Nanobody design against a septum formation-related protein

A tyrosine on a short helix, with two glutamates following it, is the landmark of this binding site. The target is a septum formation-related domain-containing protein from Actinomycetes, possibly a single domain of it. All structures and binding effects here are predictions and may be mistaken.

Target: MSLPLPRRLALAAAVATLAGGLSGCSLLPLGNNTSAFTMEVGQCVQVPDGDRVSRFETTECTAEHDAEVFHILKLTDSELPPESDLKEKAGNECADAFEGYIGTAYEESSLDIYTTYPTKTTWAIGDREVVCMATPLDHSKLTSSVKDSGM

Starting nanobody: EVQLVESGGGLVEAGGSLRLSCVASGLTFSRYSMAWFRQVPGQEREFVSHISNTGRSIYYADSVKGRFTISRDNAKNAMYLQMNELKPDDTAVYYCAALFGLGFRGLRPNDYTFWGQGTQVTVSS

Modelled complex:
């Protein structure tokens, strides 16, 4: 009685195909990219051109890269704060965390800070993160981690 | 309350010079990048020049390179724009603006959090 089930479907189980396999990542627009609200401290990234940055391409810190994540603040507000408050909070949080990661006070560093924070759109889908990234003042590429670099 | 107050605008003949000042209060000035923007009525604000919090990174719009010099004095909470070789096309309201960090580029008005009220510069031909 058991036609061993329709092997037929089993193959379709190429399921994994949803897997689309070529890598699960290729089914997402991001591939090996990371969105702003899935970042981790120590990640080295390329920063895309444009006004809205919703994802970053991660790289090895020994490869050329634009920025390194040095701090992340999880917002606990019930509603998205006004943008001006969010910008100010993000700036202060990132500046306060900078020396502990880099080894030089922000005001004396050859690095600057690039921040991202939730927008109305990303907040609606669960984004609660302020991401602090270090990037060279002169817009050159980094080729190593800036952690404890004294830069 | 953050305040940025521009001064030094006025009327000058073409080829002349002016020095604009922007004095800031209510913020930790040495943590902010600063910029000058200018605006002609009916047009969008135009980037003029930017200076990083340390003063070690400076940008100019192509239209002012070689004629304008931005500087800052963090001990005085002040930023300056020395404007030489002024042209009638430099006539505008000049705004001081402050941004925490560079926002990666720091060239767009929407990157900036705090703005001054502006000072009028008029260059007669």
């Amino acid at each position: 009685m058991s036609l061993p089930l329709p092997r037929r479907l089993a193959l379709a189980a190429a399921v994994a195909t949803l897997a689309g396999g070529l890598s699960g990542c290729s089914l997402l627009p991001l591939g090996n990219n990371t969105s702003a609200f899935t970042m981790e401290v120590g990640q080295c990234v390329q920063v895309p051109d444009g006004d809205r940055v919703s994802r970053f391409e991660t790289t090895e810190c020994t490869a050329e890269h634009d920025a390194e994540v040095f701090h992340i603040l999880k917002l606990t507000d019930s509603e998205l704060p006004p943008e001006s408050d969010l910008k100010e909070k993000a700036g202060n949080e990132c500046a306060d965390a900078f020396e502990g990661y880099i080894g030089t006070a922000y005001e004396e560093s050859s690095l600057d800070i690039y921040t991202t924070y939730p927008t109305k759109t990303t907040w609606a889908i669960g984004d609660r993160e302020v991401v602090c990234m270090a990037t060279p003042l002169d817009h050159s590429k980094l080729t190593s981690s800036v952690k404890d670099s004294g830069m | 309350e953050v305040q940025l107050v521009e001064s030094g605008g006025g009327l000058v003949e073409a080829g002349g010079s002016l020095r604009l000042s922007c004095v800031a209060s209510g913020l930790t000035f040495s943590r902010y990048s600063m910029a000058w923007f200018r605006q002609v009525p009916g047009q969008e604000r135009e980037f003029v020049s930017h200076i990083s919090n340390t003063g070690r990174s400076i940008y100019y719009a192509d239209s002012v390179k070689g004629r304008f010099t931005i500087s800052r004095d963090n001990a005085k909470n002040a930023m300056y724009l020395q404007m030489n070789e002024l042209k009638p096309d430099d006539t505008a309201v000049y705004y001081c603006a402050a941004l925490f960090g560079l926002g990666f580029r720091g060239l767009r008005p929407n990157d900036y959090t705090f703005w001054g009220q502006g000072t009028q510069v008029t260059v007669s031909s």

Numbering is sequential along each chain, with no antibody scheme. The tyrosine is target Tyr106, and all three binder CDR loops approach it. Each mutant is compared with the template, the best design so far.

1. After G101R, the predicted affinity is much lower. In the template, binder Gly101 of CDR3 lies lightly against target Tyr106, Asp112 and Ile113, whereas the mutant has no reliable bound structure. Glycine has no side chain, and there is probably too little room here for an arginine.

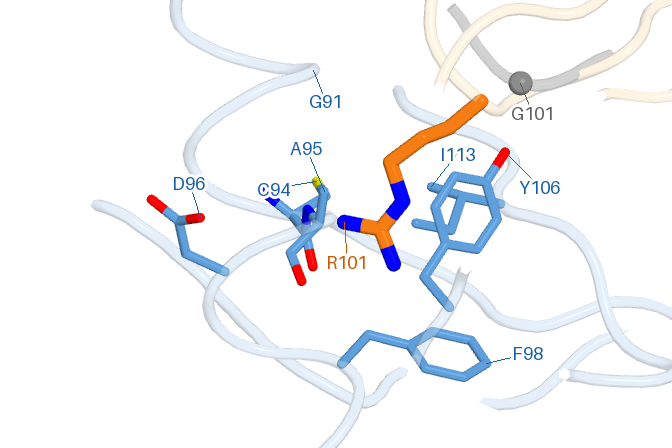
G101R laid onto the template's pose near target Tyr106 and Ile113, with the old side chain gray, the new one orange and target residues blue. In every panel, a dashed line is a polar contact in that particular model; the text counts only contacts that most of the models share.

2. On this prediction, S30R, L102I and F104T together would make binding far weaker. Binder Ser30 in CDR1 grazes target Glu107. In CDR3, the Leu102 backbone hydrogen-bonds to target Asp112, and Phe104 rests against target Val47. The mutant cannot be placed with confidence. Threonine offers less nonpolar surface than phenylalanine, but any of the swaps could be responsible.

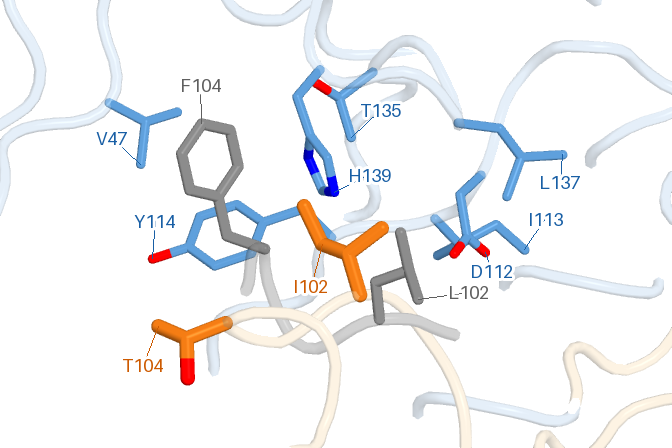
L102I and F104T near target Val47 and Asp112.

3. Modelling R56F suggests much poorer binding. Binder Arg56 in CDR2 hydrogen-bonds to the backbone of target Glu108 and Ser109. A phenyl ring cannot donate hydrogen bonds, which may explain why no dependable complex emerges.

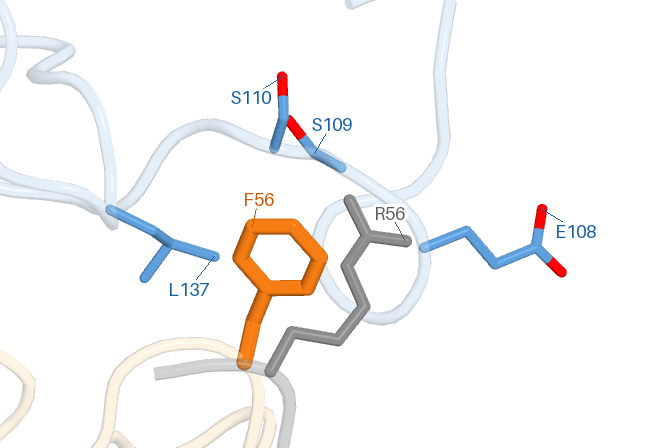
R56F beside target Glu108 and Ser109.

4. Carrying T54I, R56L and R105K, the binder is severely impaired in predicted binding. Binder Thr54 in CDR2 brushes target Glu107, Ser109 and Leu137, while Arg105 in CDR3 just reaches target Asp49. The mutant's placement is uncertain. Leucine at 56 lacks hydrogen-bonding groups, as phenylalanine does, but the other swaps may also contribute.

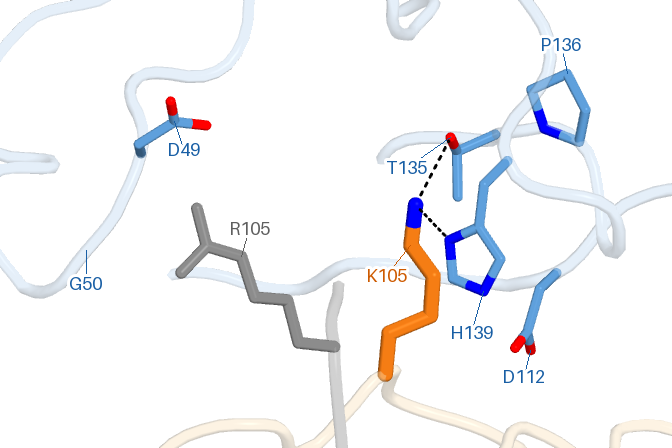
R105K near target Asp49 and Gly50.

5. After R31Y, Y59F and F104I, the computed affinity falls sharply. Binder Arg31 in CDR1 lies against target Ala95 and Tyr106 and forms salt bridges with Asp96 and Glu107. Binder Tyr59 in CDR2 hydrogen-bonds to target His139. The swaps remove that charge, that hydroxyl and the ring facing target Val47. No credible complex remains, and their effects cannot be separated.

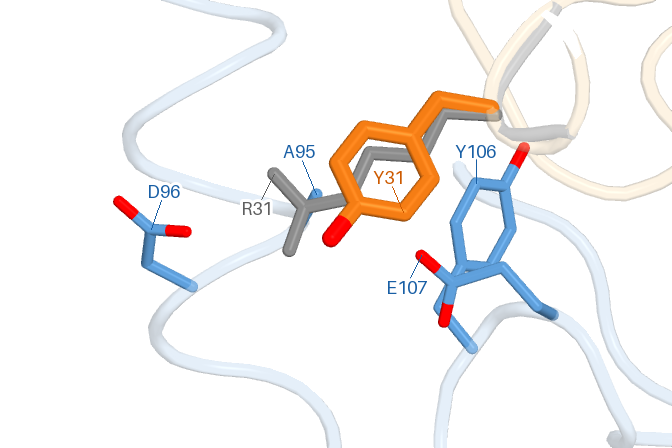
R31Y laid onto the template's pose near target Asp96, Tyr106 and Glu107.

6. N53L is predicted to weaken binding greatly. Binder Asn53 in CDR2 sits against target Tyr106, and with leucine the binding position becomes uncertain. Leucine might seem a natural partner for a ring, but target Glu107 and Asp112 are also nearby, so a polar amide may suit these surroundings better.

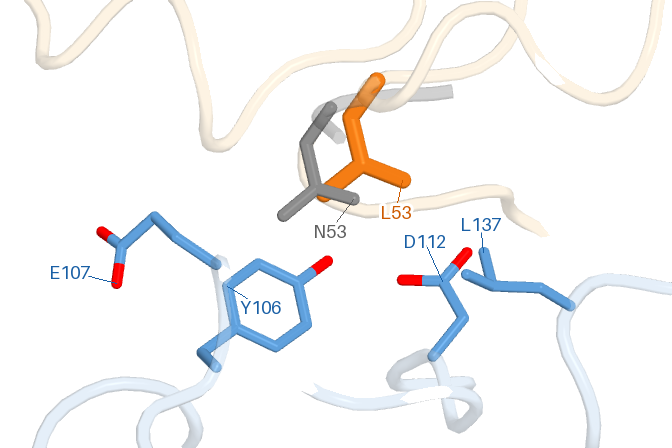
N53L near target Tyr106, Glu107 and Asp112.

7. Modelling F100E points to far poorer binding. Binder Phe100 in CDR3 covers a largely nonpolar patch of target Gly91, Ala95, Tyr106 and Ile113. The mutant yields no trustworthy complex, plausibly because burying a carboxylate here costs it water without supplying a positive partner.

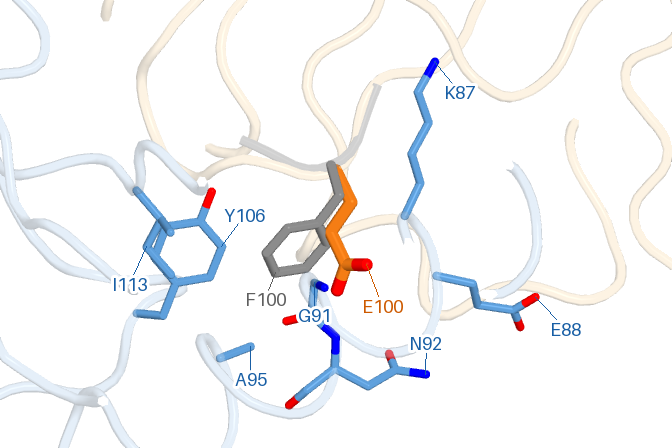
F100E laid onto the template's pose near target Gly91, Ala95, Tyr106 and Ile113.

8. Carrying F100L, the binder is improved in predicted binding. Leu100 keeps the contacts with target Gly91, Ala95 and Tyr106 but gives up Ile113. Elsewhere in CDR3, binder Phe114 now meets target Glu88. A smaller side chain that is still hydrophobic may let the loop settle more comfortably. This mutant becomes the template.

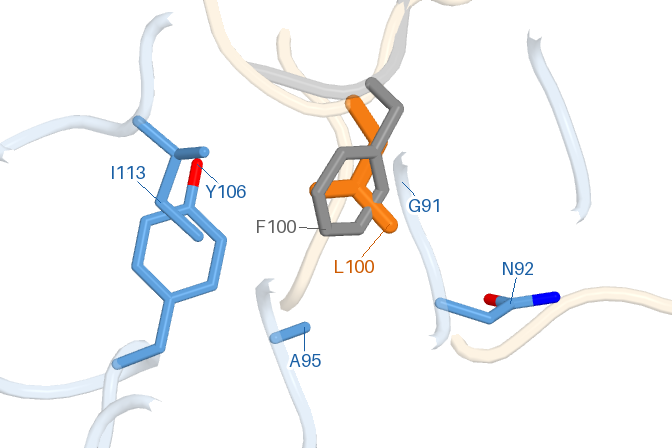
F100L among target Gly91, Ala95, Tyr106 and Ile113.

9. After R31F, the expected affinity is much lower. No convincing bound structure forms, and this time the swap at binder position 31 stands alone. Phenylalanine cannot make arginine's salt bridges with target Asp96 and Glu107. Its broad, rigid ring may also fit badly beside target Ala95 and Tyr106, as might the earlier tyrosine.

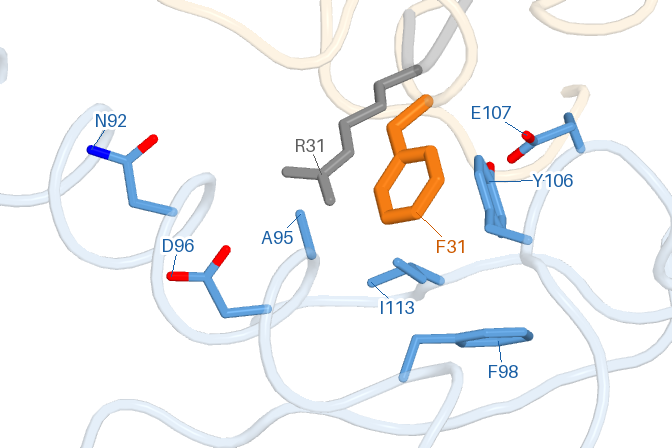
R31F near target Ala95, Asp96, Tyr106 and Glu107.

10. On this prediction, G101S, F104L and F114E would make binding far weaker. In the current template, binder Phe104 leans on target His139 and binder Phe114 on target Glu88. The mutant has no settled placement. Glu114 could repel Glu88, and even serine could crowd the glycine position, but neither idea is tested alone.

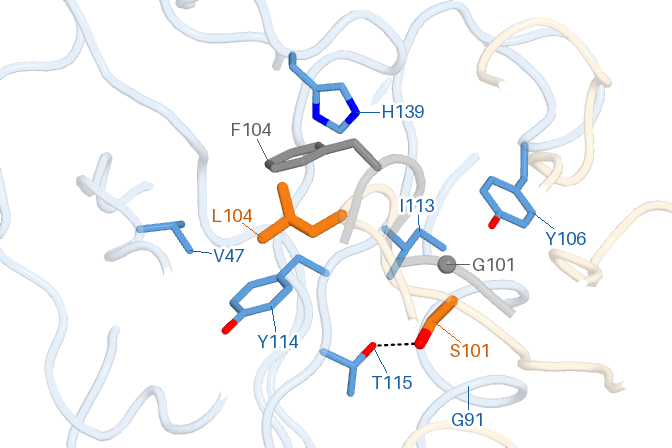
F104L and G101S near target Val47, Tyr106, Ile113 and His139.

11. Modelling S52I suggests much poorer binding. Binder Ser52 in CDR2 only skims target Leu137, and isoleucine makes fuller contact with it. However, binder Tyr59 loses its packing against target His139, and binder Arg108 its packing against target Asp51. The added bulk may shift the binder, so that a local gain costs contacts elsewhere.

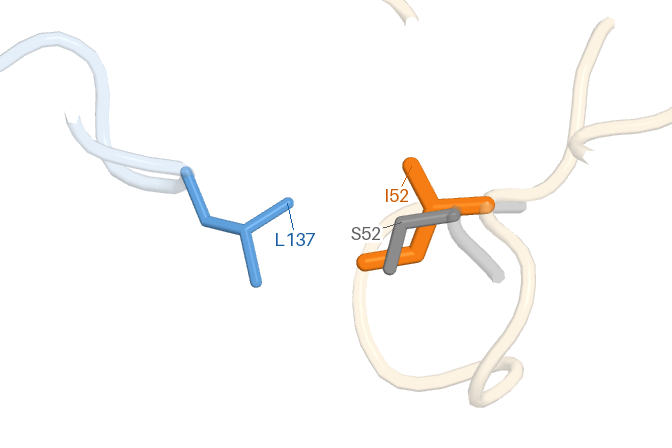
S52I beside target Leu137.

12. Carrying R31L, T54N and R105A, the binder is about unchanged in predicted binding. Binder Leu31 touches target Glu107 but has no salt bridges, and Ala105 loses arginine's faint contacts with target Val47, Pro48 and Tyr114. Binder Asn54 gains hydrogen bonds to the backbone of target Glu107 and Ser109, and the Gly101 backbone bonds to target Tyr106. The packing of binder Phe104 on target His139 and of binder Arg108 on target Asp51 disappears. Gains and losses may cancel, and the template stays. Position 31 can evidently do without its charge in this combination, so shape probably also matters for the aromatic swaps.

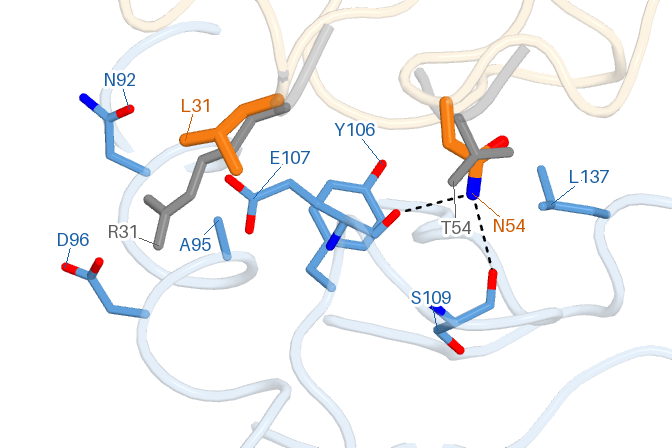
R31L and T54N near target Asp96, Glu107 and Ser109.

13. After T54N alone, the predicted affinity is higher. Where threonine makes only glancing contact, binder Asn54 again hydrogen-bonds to the backbone of target Glu107 and Ser109. Its amide reaches farther than threonine's hydroxyl, which probably brings these groups within range. By inference, R31L and R105A together offset this benefit in the previous mutant. The single mutant becomes the template.

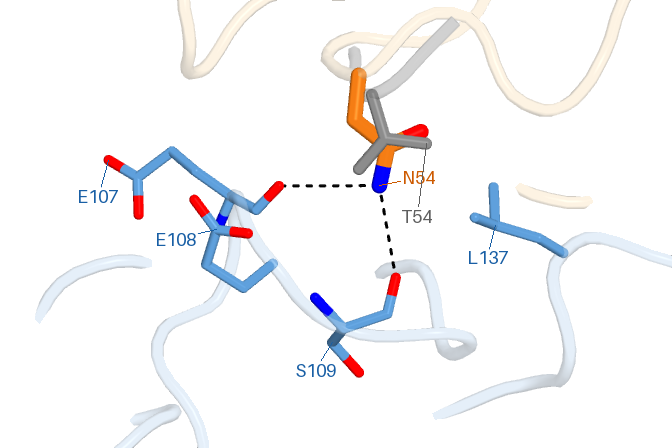
T54N beside target Glu107 and Ser109.

14. On this prediction, N54T, F104R and D111S would make binding much weaker. Restoring binder Thr54 removes the hydrogen bonds just gained. Binder Phe104, which in this template rests on target Val47 and Tyr114, becomes an arginine that only grazes them and their surroundings. Binder position 111 in CDR3 stays in marginal contact with target Lys87. Meanwhile, binder Arg56 gains a bond to the target Ser109 backbone but leaves Leu137. The reversion presumably explains part of the drop, and the lost ring may add to it.

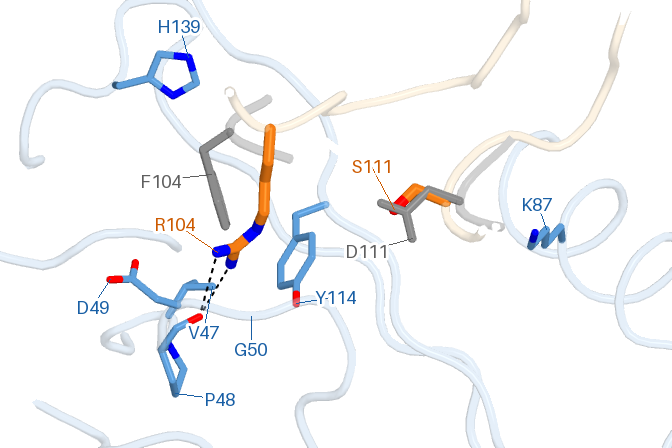
F104R and D111S near target Val47, Tyr114 and Lys87.

15. Modelling L99A, L107Y and T113I, all in CDR3, suggests better binding. Binder position 99 has no lasting target contact before or after, and Tyr107 just reaches target His139. Binder Ile113 extends threonine's contact with target Lys87 to Glu88, perhaps along the nonpolar stems of those side chains. Binder Arg31 and Leu100 both gain target Asn92, and Gly101 pairs backbone to backbone with target Thr115. In exchange, Arg31 loses packing against target Tyr106 and Glu107, and Leu100 against Ala95. The interface seems to readjust broadly, so no single swap earns the credit. All three are kept.

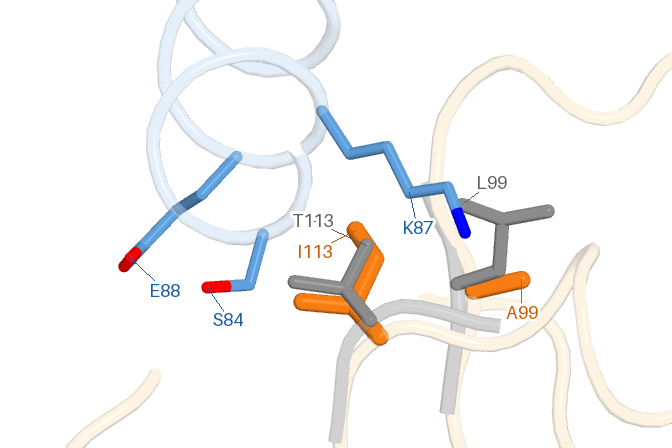
T113I and L99A, with target Ser84, Lys87 and Glu88.

This last mutant is the best overall. It carries T54N, L99A, F100L, L107Y and T113I, and it is predicted to bind far better than the starting nanobody, with a confidently modelled interface.

Final design: EVQLVESGGGLVEAGGSLRLSCVASGLTFSRYSMAWFRQVPGQEREFVSHISNNGRSIYYADSVKGRFTISRDNAKNAMYLQMNELKPDDTAVYYCAAALGLGFRGYRPNDYIFWGQGTQVTVSS

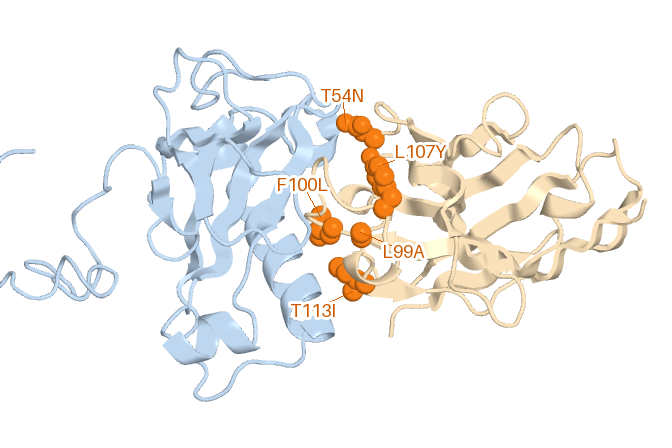
The final complex, with the target pale blue, the binder pale orange and the side chains that differ from the start as orange spheres.

What does this target want? Around its Tyr106, the predictions favor a modest hydrophobic side chain, leucine, at binder position 100, with asparagine at 53 and arginine at 31 to pair with target Asp96 and Glu107. The target backbone from Glu107 to Ser109 suits hydrogen-bond donors, namely binder Asn54 and Arg56.

In the final model, binder Gly101 and Gly103 pair with the target's strand at Thr115 and Ile113, and binder Arg108 forms a salt bridge with target Asp51. Binder Phe104 and Tyr59 meet target His139, while binder Ile113 and Phe114 cover the helix around target Glu88. Keeping Phe104 looks prudent, although it is never swapped alone.

The predictions argue against added bulk at binder positions 52 and 101, an aromatic ring at 31, a negative charge at 100, and nonpolar replacements at 53 and 56.